The target is a response regulator receiver protein from Desulfuromonadia.

Target sequence: MRILIAEDDPTIRQMMATLLSRCGFDCRSVDNGRKAVEAWEDESFDFIFMDVQMPVMDGFTATRIIREKEALKGGHTSIIALTAHAMEQDRQQCLDSGMDDYLSKPIDLDELFSLLKNDYSKGVS

Starting minibinder sequence: SYGLSEESRIALYRFISENAEALKRPFLRELFLDLMEVYRKFKSPKEKRKPVYLFIDVMKQLIRRAQ

Predicted starting complex, target first:
Amino acid sequence: MRILIAEDDPTIRQMMATLLSRCGFDCRSVDNGRKAVEAWEDESFDFIFMDVQMPVMDGFTATRIIREKEALKGGHTSIIALTAHAMEQDRQQCLDSGMDDYLSKPIDLDELFSLLKNDYSKGVS
Amino acid sequence: SYGLSEESRIALYRFISENAEALKRPFLRELFLDLMEVYRKFKSPKEKRKPVYLFIDVMKQLIRRAQ
């Protein structure tokens, strides 16, 4: 499974990449929404973790661009919002931008692995 | 030491001491070392304080899941 991590906080970005790589996922990370769109155009990803607040281009805008391009060429990449805000209004905004689900910060690993539908991830322990 | 503040060093030593048995498992030990290598990329003690607690929290969650 190939995962894109788009997150501007270097600590969260590097922690997620290190954790998921040790769990056997193939990861690429970027630090803004423009780079997330470019990476998505450059190669295929099964999952994107998209921070909603990033410089240059936020996660909502990046997601809309990806969905527009998918409407033209087919496919659907799973895009999970990373958000510090867990209120219902924030959830609706994520869904309206074309995200498939959301994960609140600080990261709950049970939620993270549940979103990946990754039953075999527990075998690494 | 990894250029740690005293507070961060104490938090790490406490975590290692409290979880020494779990850290004998190769996956958990190697992940902890990988996460500490990420931590070394931050050069100032002030910048290192928040990452240390984030790494400890992630490791505690993994140890809980492995039980």
């Amino acid at each position: 499974m190939r995962i894109l991590i788009a997150e501007d906080d270097p600590t969260i970005r590097q922690m997620m990449a290190t954790l998921l790589s040790r769990c056997g996922f193939d990861c690429r990370s970027v630090d803004n929404g423009r780079k997330a769109v470019e990476a998505w155009e450059d190669e295929s990803f099964d999952f994107i973790f998209m921070d909603v607040q990033m410089p240059v281009m936020d996660g909502f805008t990046a997601t809309r661009i990806i969905r527009e391009k998918e409407a033209l060429k087919g496919g659907h990449t799973s895009i999970i919002a990373l958000t510090a805000h867990a209120m219902e209004q924030d959830r609706q905004q994520c869904l309206d931008s074309g995200m498939d689900d959301y994960l609140s910060k600080p990261i709950d690993l049970d939620e993270l692995f549940s979103l990946l539908k990754n039953d075999y991830s527990k075998g690494v322990s | 030491s990894y250029g740690l503040s005293e507070e961060s060093r104490i938090a790490l030593y406490r975590f290692i001491s409290e979880n020494a048995e779990a850290l004998k498992r190769p996956f958990l030990r190697e992940l902890f070392l990988d996460l500490m290598e990420v931590y070394r990329k931050f050069k100032s003690p002030k910048e290192k304080r928040k990452p240390v607690y984030l790494f400890i929290d992630v490791m505690k969650q993994l140890i809980r899941r492995a039980q």

All structures and binding effects here are computed predictions, not measurements.

## Variant 1: F27Y and L54Y

With F27Y and L54Y, predicted binding goes down, and the starting design stays. Binder F27, in helix 2, originally rests against target R22 and V124, while L54, in helix 3, meets target T11, I12 and M15. Both mutations add a hydroxyl, and L54Y also adds bulk. Either could disturb the packing, but the variant has no reliable modeled placement to show how.

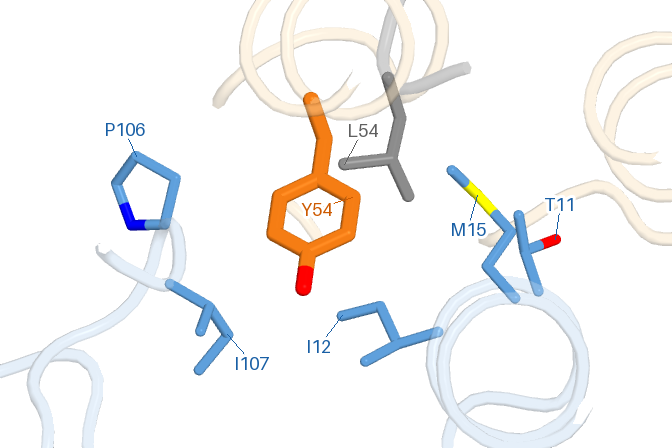
L54Y near target T11, I12 and M15, with the old side chain gray, the new one orange and target residues blue. Only one of the repeated predictions is pictured each time, with dashes for its possible hydrogen bonds; the discussion ignores those that don't recur across predictions.

## Variant 2: F27E and A66N

If F27E and A66N are introduced, binding is expected to weaken, so neither is kept. Glutamate puts a charge where the binder's F27 ring covers target R22 and V124. Binder A66, in helix 3, has no stable contact to lose, which makes the missing ring the likelier cause, although the variant's position on the target is uncertain.

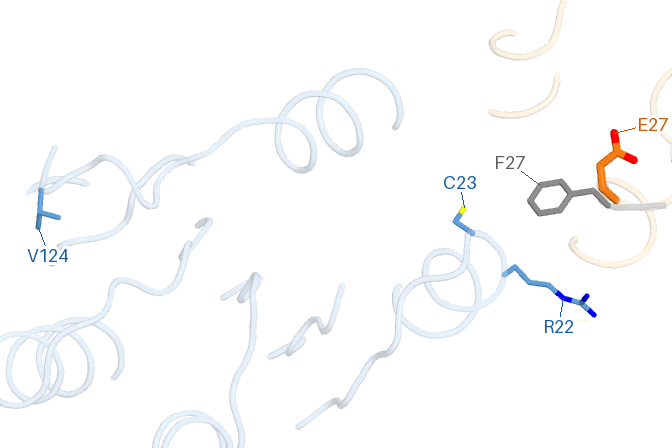
F27E with target R22, C23 and V124.

## Variant 3: D34R, V38P and F42H

The prediction for D34R, V38P and F42H is a large loss of binding. In helix 2, binder D34 forms a salt bridge with target R22 and V38 touches target Q14; loop residue F42 covers target P10 and T11. Arginine could repel target R22, proline could distort the helix, and histidine makes the loop contact more polar. Their effects cannot be separated, and all are dropped.

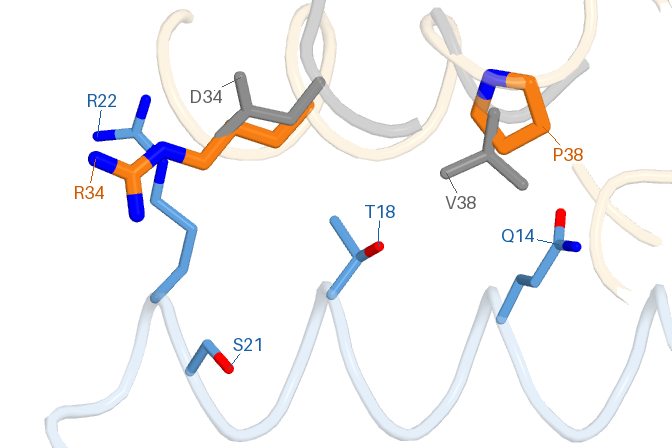
D34R and V38P overlaid on the earlier design's pose, with target Q14, T18 and R22.

## Variant 4: R25Q and Q61M

The binder bearing R25Q and Q61M is predicted to engage the target far less tightly than the starting design, which remains the best so far. Binder R25, in a loop, touches target S125. Q61, in helix 3, hydrogen-bonds to the backbone of target I107 and L109. A methionine side chain cannot replace those bonds, a plausible reason for the loss, though R25Q may contribute.

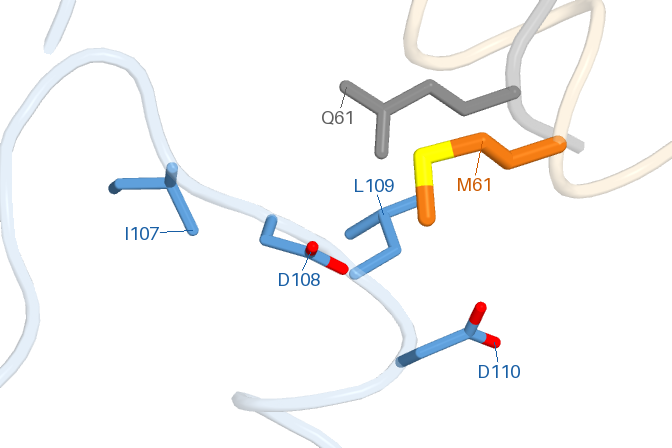
Q61M beside target I107, D108, L109 and D110.

## Variant 5: I16M, R25N and F27E

With I16M, R25N and F27E, modeled binding falls, and the set is discarded. Binder I16, in helix 1, makes no lasting contact, whereas R25 meets target S125 and F27 meets target R22 and V124. No dependable complex emerges. F27E is shared with variant 2, which suggests that the ring matters without isolating its effect.

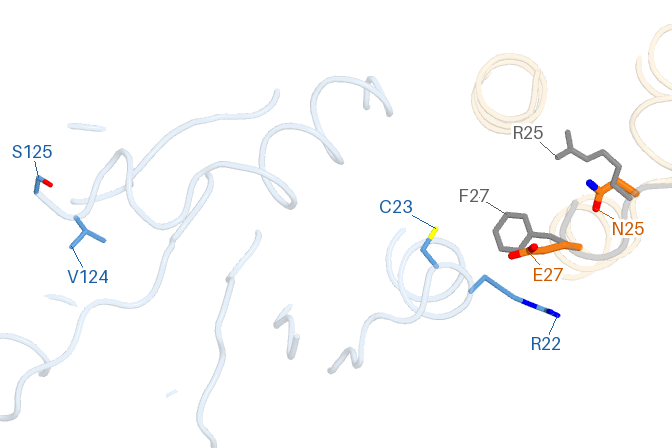
F27E and R25N with target R22, C23, V124 and S125.

## Variant 6: L35F, F42M and Q61S

If L35F, F42M and Q61S are introduced, predicted binding weakens sharply, so the starting design stands. Binder L35, in helix 2, lies against target M15 and T18, and F42 against target P10 and T11. Serine may be too short to reach the backbone of target I107 and L109 as Q61 does. The new contacts are unresolved, and this variant alone cannot assign the loss to one mutation.

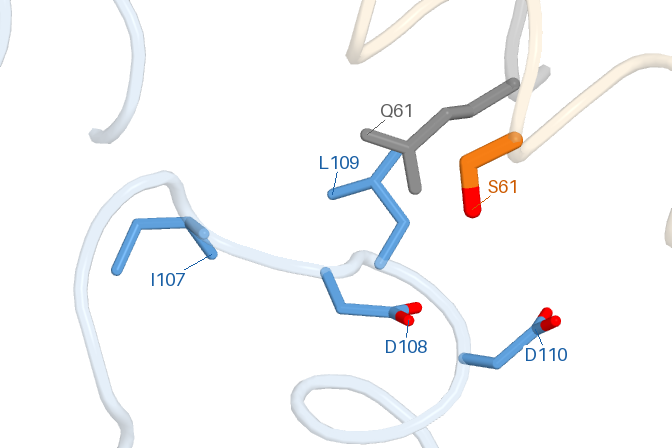
Q61S with target I107, D108, L109 and D110.

## Variant 7: R25E, L31R and V58F

The computed result for R25E, L31R and V58F is a large loss, and none is retained. Binder L31, in helix 2, sits against target T18, L19 and R22, so arginine there could bring positive charges together. V58, in helix 3, contacts target M15, where a phenyl ring may not fit. R25E reverses a charge beside target S125. With no trustworthy bound structure, each remains only a possible cause.

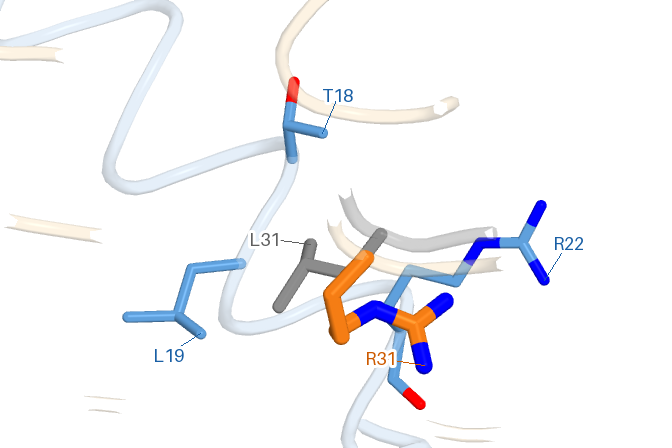
L31R superimposed on the earlier design's pose, with target T18, L19 and R22.

## Variant 8: F42M

The binder bearing F42M is predicted to engage the target more tightly than the starting design, and it becomes the best design so far. Phenylalanine in this binder loop touches target P10 and T11, while methionine keeps only T11. A flexible side chain may settle more easily here, but the contacts do not explain the gain. The loss in variant 6 now seems to lie with its other mutations or their combination.

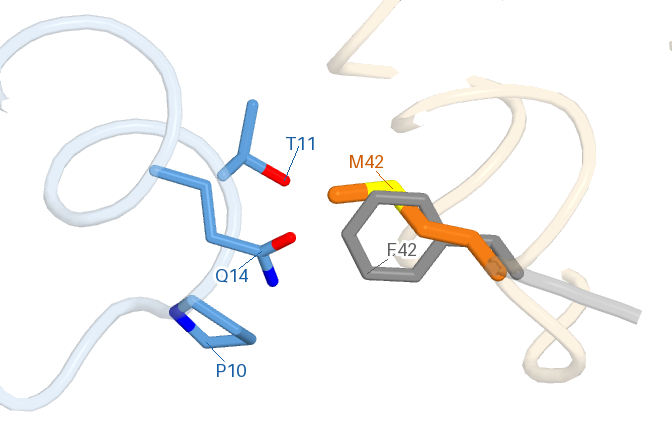
F42M near target P10, T11 and Q14.

## Variant 9: L35T and R65D

With L35T and R65D, predicted binding drops steeply relative to the F42M design, and both are rejected. Binder R65, in helix 3, forms a salt bridge with target D110 and leans on target Y120. Aspartate would turn that attraction into repulsion. Threonine at binder position 35 also offers less nonpolar surface to target M15 and T18. Both could matter, though the variant cannot be placed reliably.

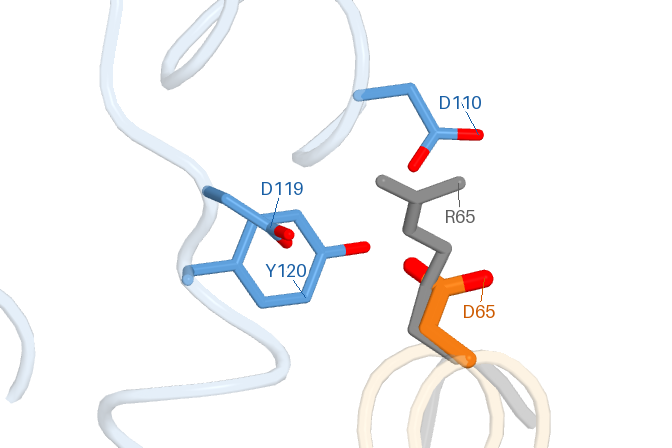
R65D laid over the earlier design's pose, with target D110, D119 and Y120.

## Variant 10: P51F and V52I

If P51F and V52I are introduced into helix 3, binding is expected to improve greatly. Both join F42M in the best design so far. Binder P51 touches only target T11, whereas F51 also reaches target M15; position 52 has no consistent contact before or after. Nearby, binder K50 gains contact with target T11, and binder F55 gives up its packing against target T11 and M15.

The new ring appears to take over this patch, and removing proline may also help the helix. V52I is not tested separately, so the gain belongs to the pair.

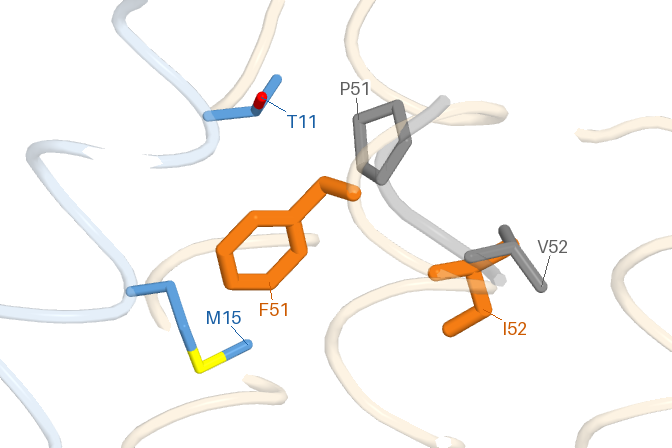
P51F and V52I with target T11 and M15.

## Variant 11: R25H and V58L

The prediction for R25H and V58L is a large loss against the best design so far, so neither carries forward. Binder R25 only grazes target V124, and histidine makes no stable contact. L58 keeps valine's contact with target M15 and adds target L19 and L109, but binder L54 loses target I12 and binder R65 loses its packing against target D110. The larger side chain may wedge helix 3 out of place, a reading that also fits V58F in variant 7.

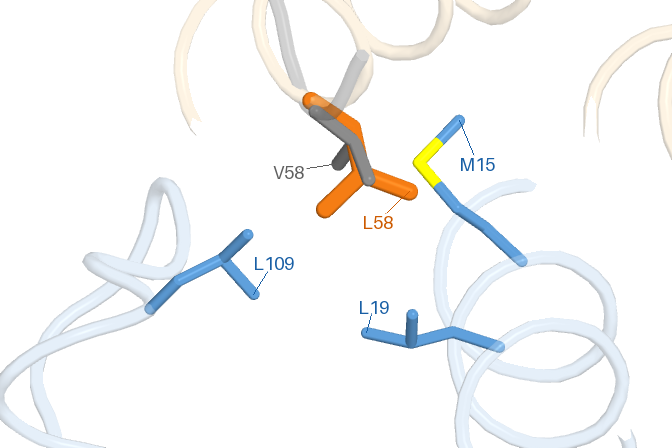
V58L among target M15, L19 and L109.

## Variant 12: F27L

The binder bearing F27L is modeled as engaging the target far less tightly than the best design so far, and phenylalanine stays. Binder F27 spans target R22, C23, G123 and V124, while leucine reaches only R22. Packing between binder R65 and target D110 also disappears. This single mutation suggests that hydrophobicity alone is insufficient: the broad ring seems needed to bridge two target helices.

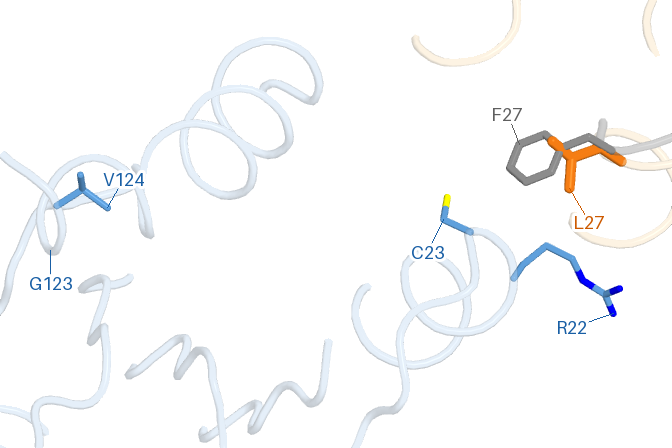
F27L with target R22, C23, G123 and V124.

## Variant 13: K50E

With K50E, predicted binding stays about the same, and the mutation is not adopted. Binder K50, in helix 3, forms a salt bridge with target D9 and touches target T11. Glutamate loses both and puts a like charge near D9, while binder R25 gains a hydrogen bond to the backbone of target S125. That bond may compensate, or the salt bridge may simply contribute little.

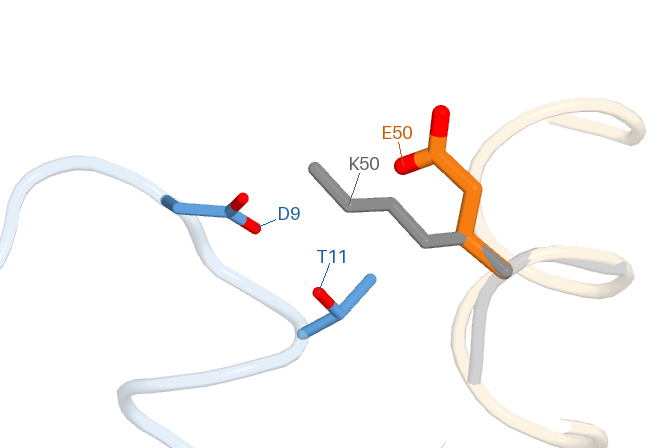
K50E beside target D9 and T11.

## Variant 14: L35F, Y53L and F55M

If L35F, Y53L and F55M are introduced, predicted binding improves, and all three enter the best design so far. Binder F35 covers target M15 and T18 as leucine does, and binder F51 gains contact with target Q14. In helix 3, position 53 has no steady contact either way, and M55 loses the faint touch of F55 on target M15. Adding a ring at 35 while removing one at 55 may improve the fit around target M15, but no mutation can be credited alone.

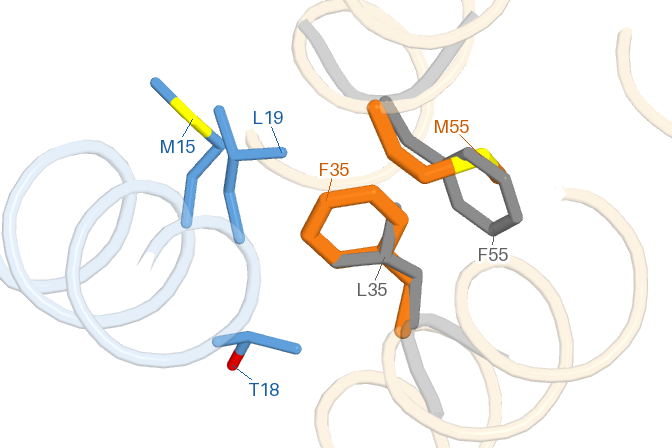
L35F and F55M with target M15, T18 and L19.

## Variant 15: L31D, V38T and L54H

The computed result for L31D, V38T and L54H is a large loss, and the set is dropped. Each makes a nonpolar binder contact more polar: L31 against target T18, L19 and R22, V38 against target Q14, and L54 against target T11, I12 and M15. Burying polar or charged groups without partners is costly, which may explain the result, although the new arrangement is uncertain.

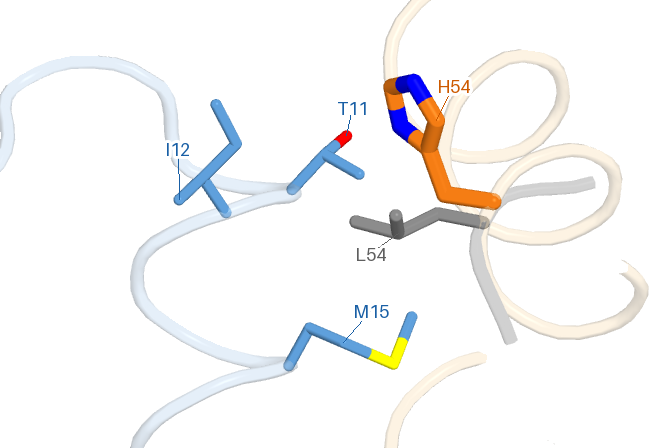
L54H near target T11, I12 and M15.

## Variant 16: L31T

The binder bearing L31T is predicted to engage the target about as tightly as the best design so far, which keeps its leucine. Binder L31 packs against target T18, L19 and R22, whereas threonine only brushes the last two. Binder F35 and L62 both gain contact with target L19, so they may make up for the smaller side chain.

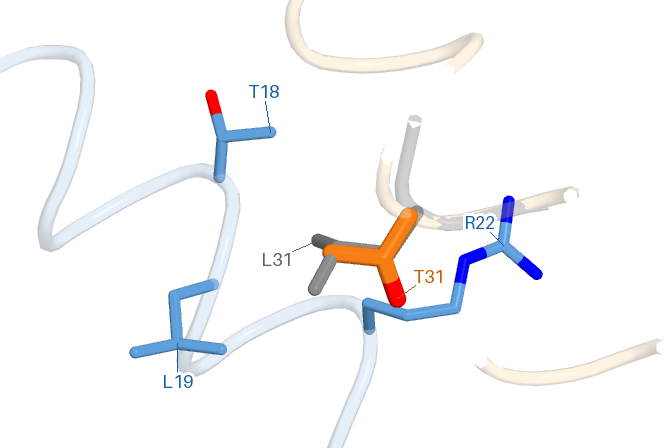
L31T with target T18, L19 and R22.

## The resulting design

The best design overall is variant 14, which carries L35F, F42M, P51F, V52I, Y53L and F55M. It is predicted to bind far better than the starting design, and its interface is modeled with confidence.

Final sequence: SYGLSEESRIALYRFISENAEALKRPFLRELFLDFMEVYRKMKSPKEKRKFILLMIDVMKQLIRRAQ

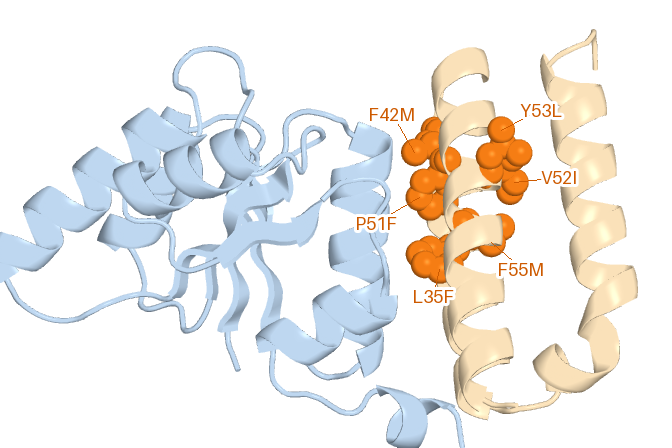
The final complex, with the target pale blue, the binder pale orange and side chains that differ from the start as orange spheres.

## What the target wants from a binder

The predictions favor a nonpolar face against the target helix bearing T11, M15, T18 and L19. Binder F35, F51, L54 and V58 surround target M15, with L31 and V38 alongside. Rings at binder positions 35 and 51 belong to improved combinations, while 58 appears to need a small side chain. Single mutations give the clearest preferences: phenylalanine over leucine at 27, and methionine over phenylalanine at 42.

The favored design also keeps its polar anchors. Binder D34 pairs with target R22, binder R64 and R65 pair with target D110, and binder Q61 hydrogen-bonds to the backbone of target I107 and L109. Binder position 50 tolerates a charge reversal, and 31 tolerates threonine.

The predictions argue against losing the binder's ring at 27. On the weaker evidence of combined mutations, they also disfavor reversing the charge at 34 or 65, replacing Q61, enlarging V58, and placing a charge at 31, proline at 38 or a polar ring at 54.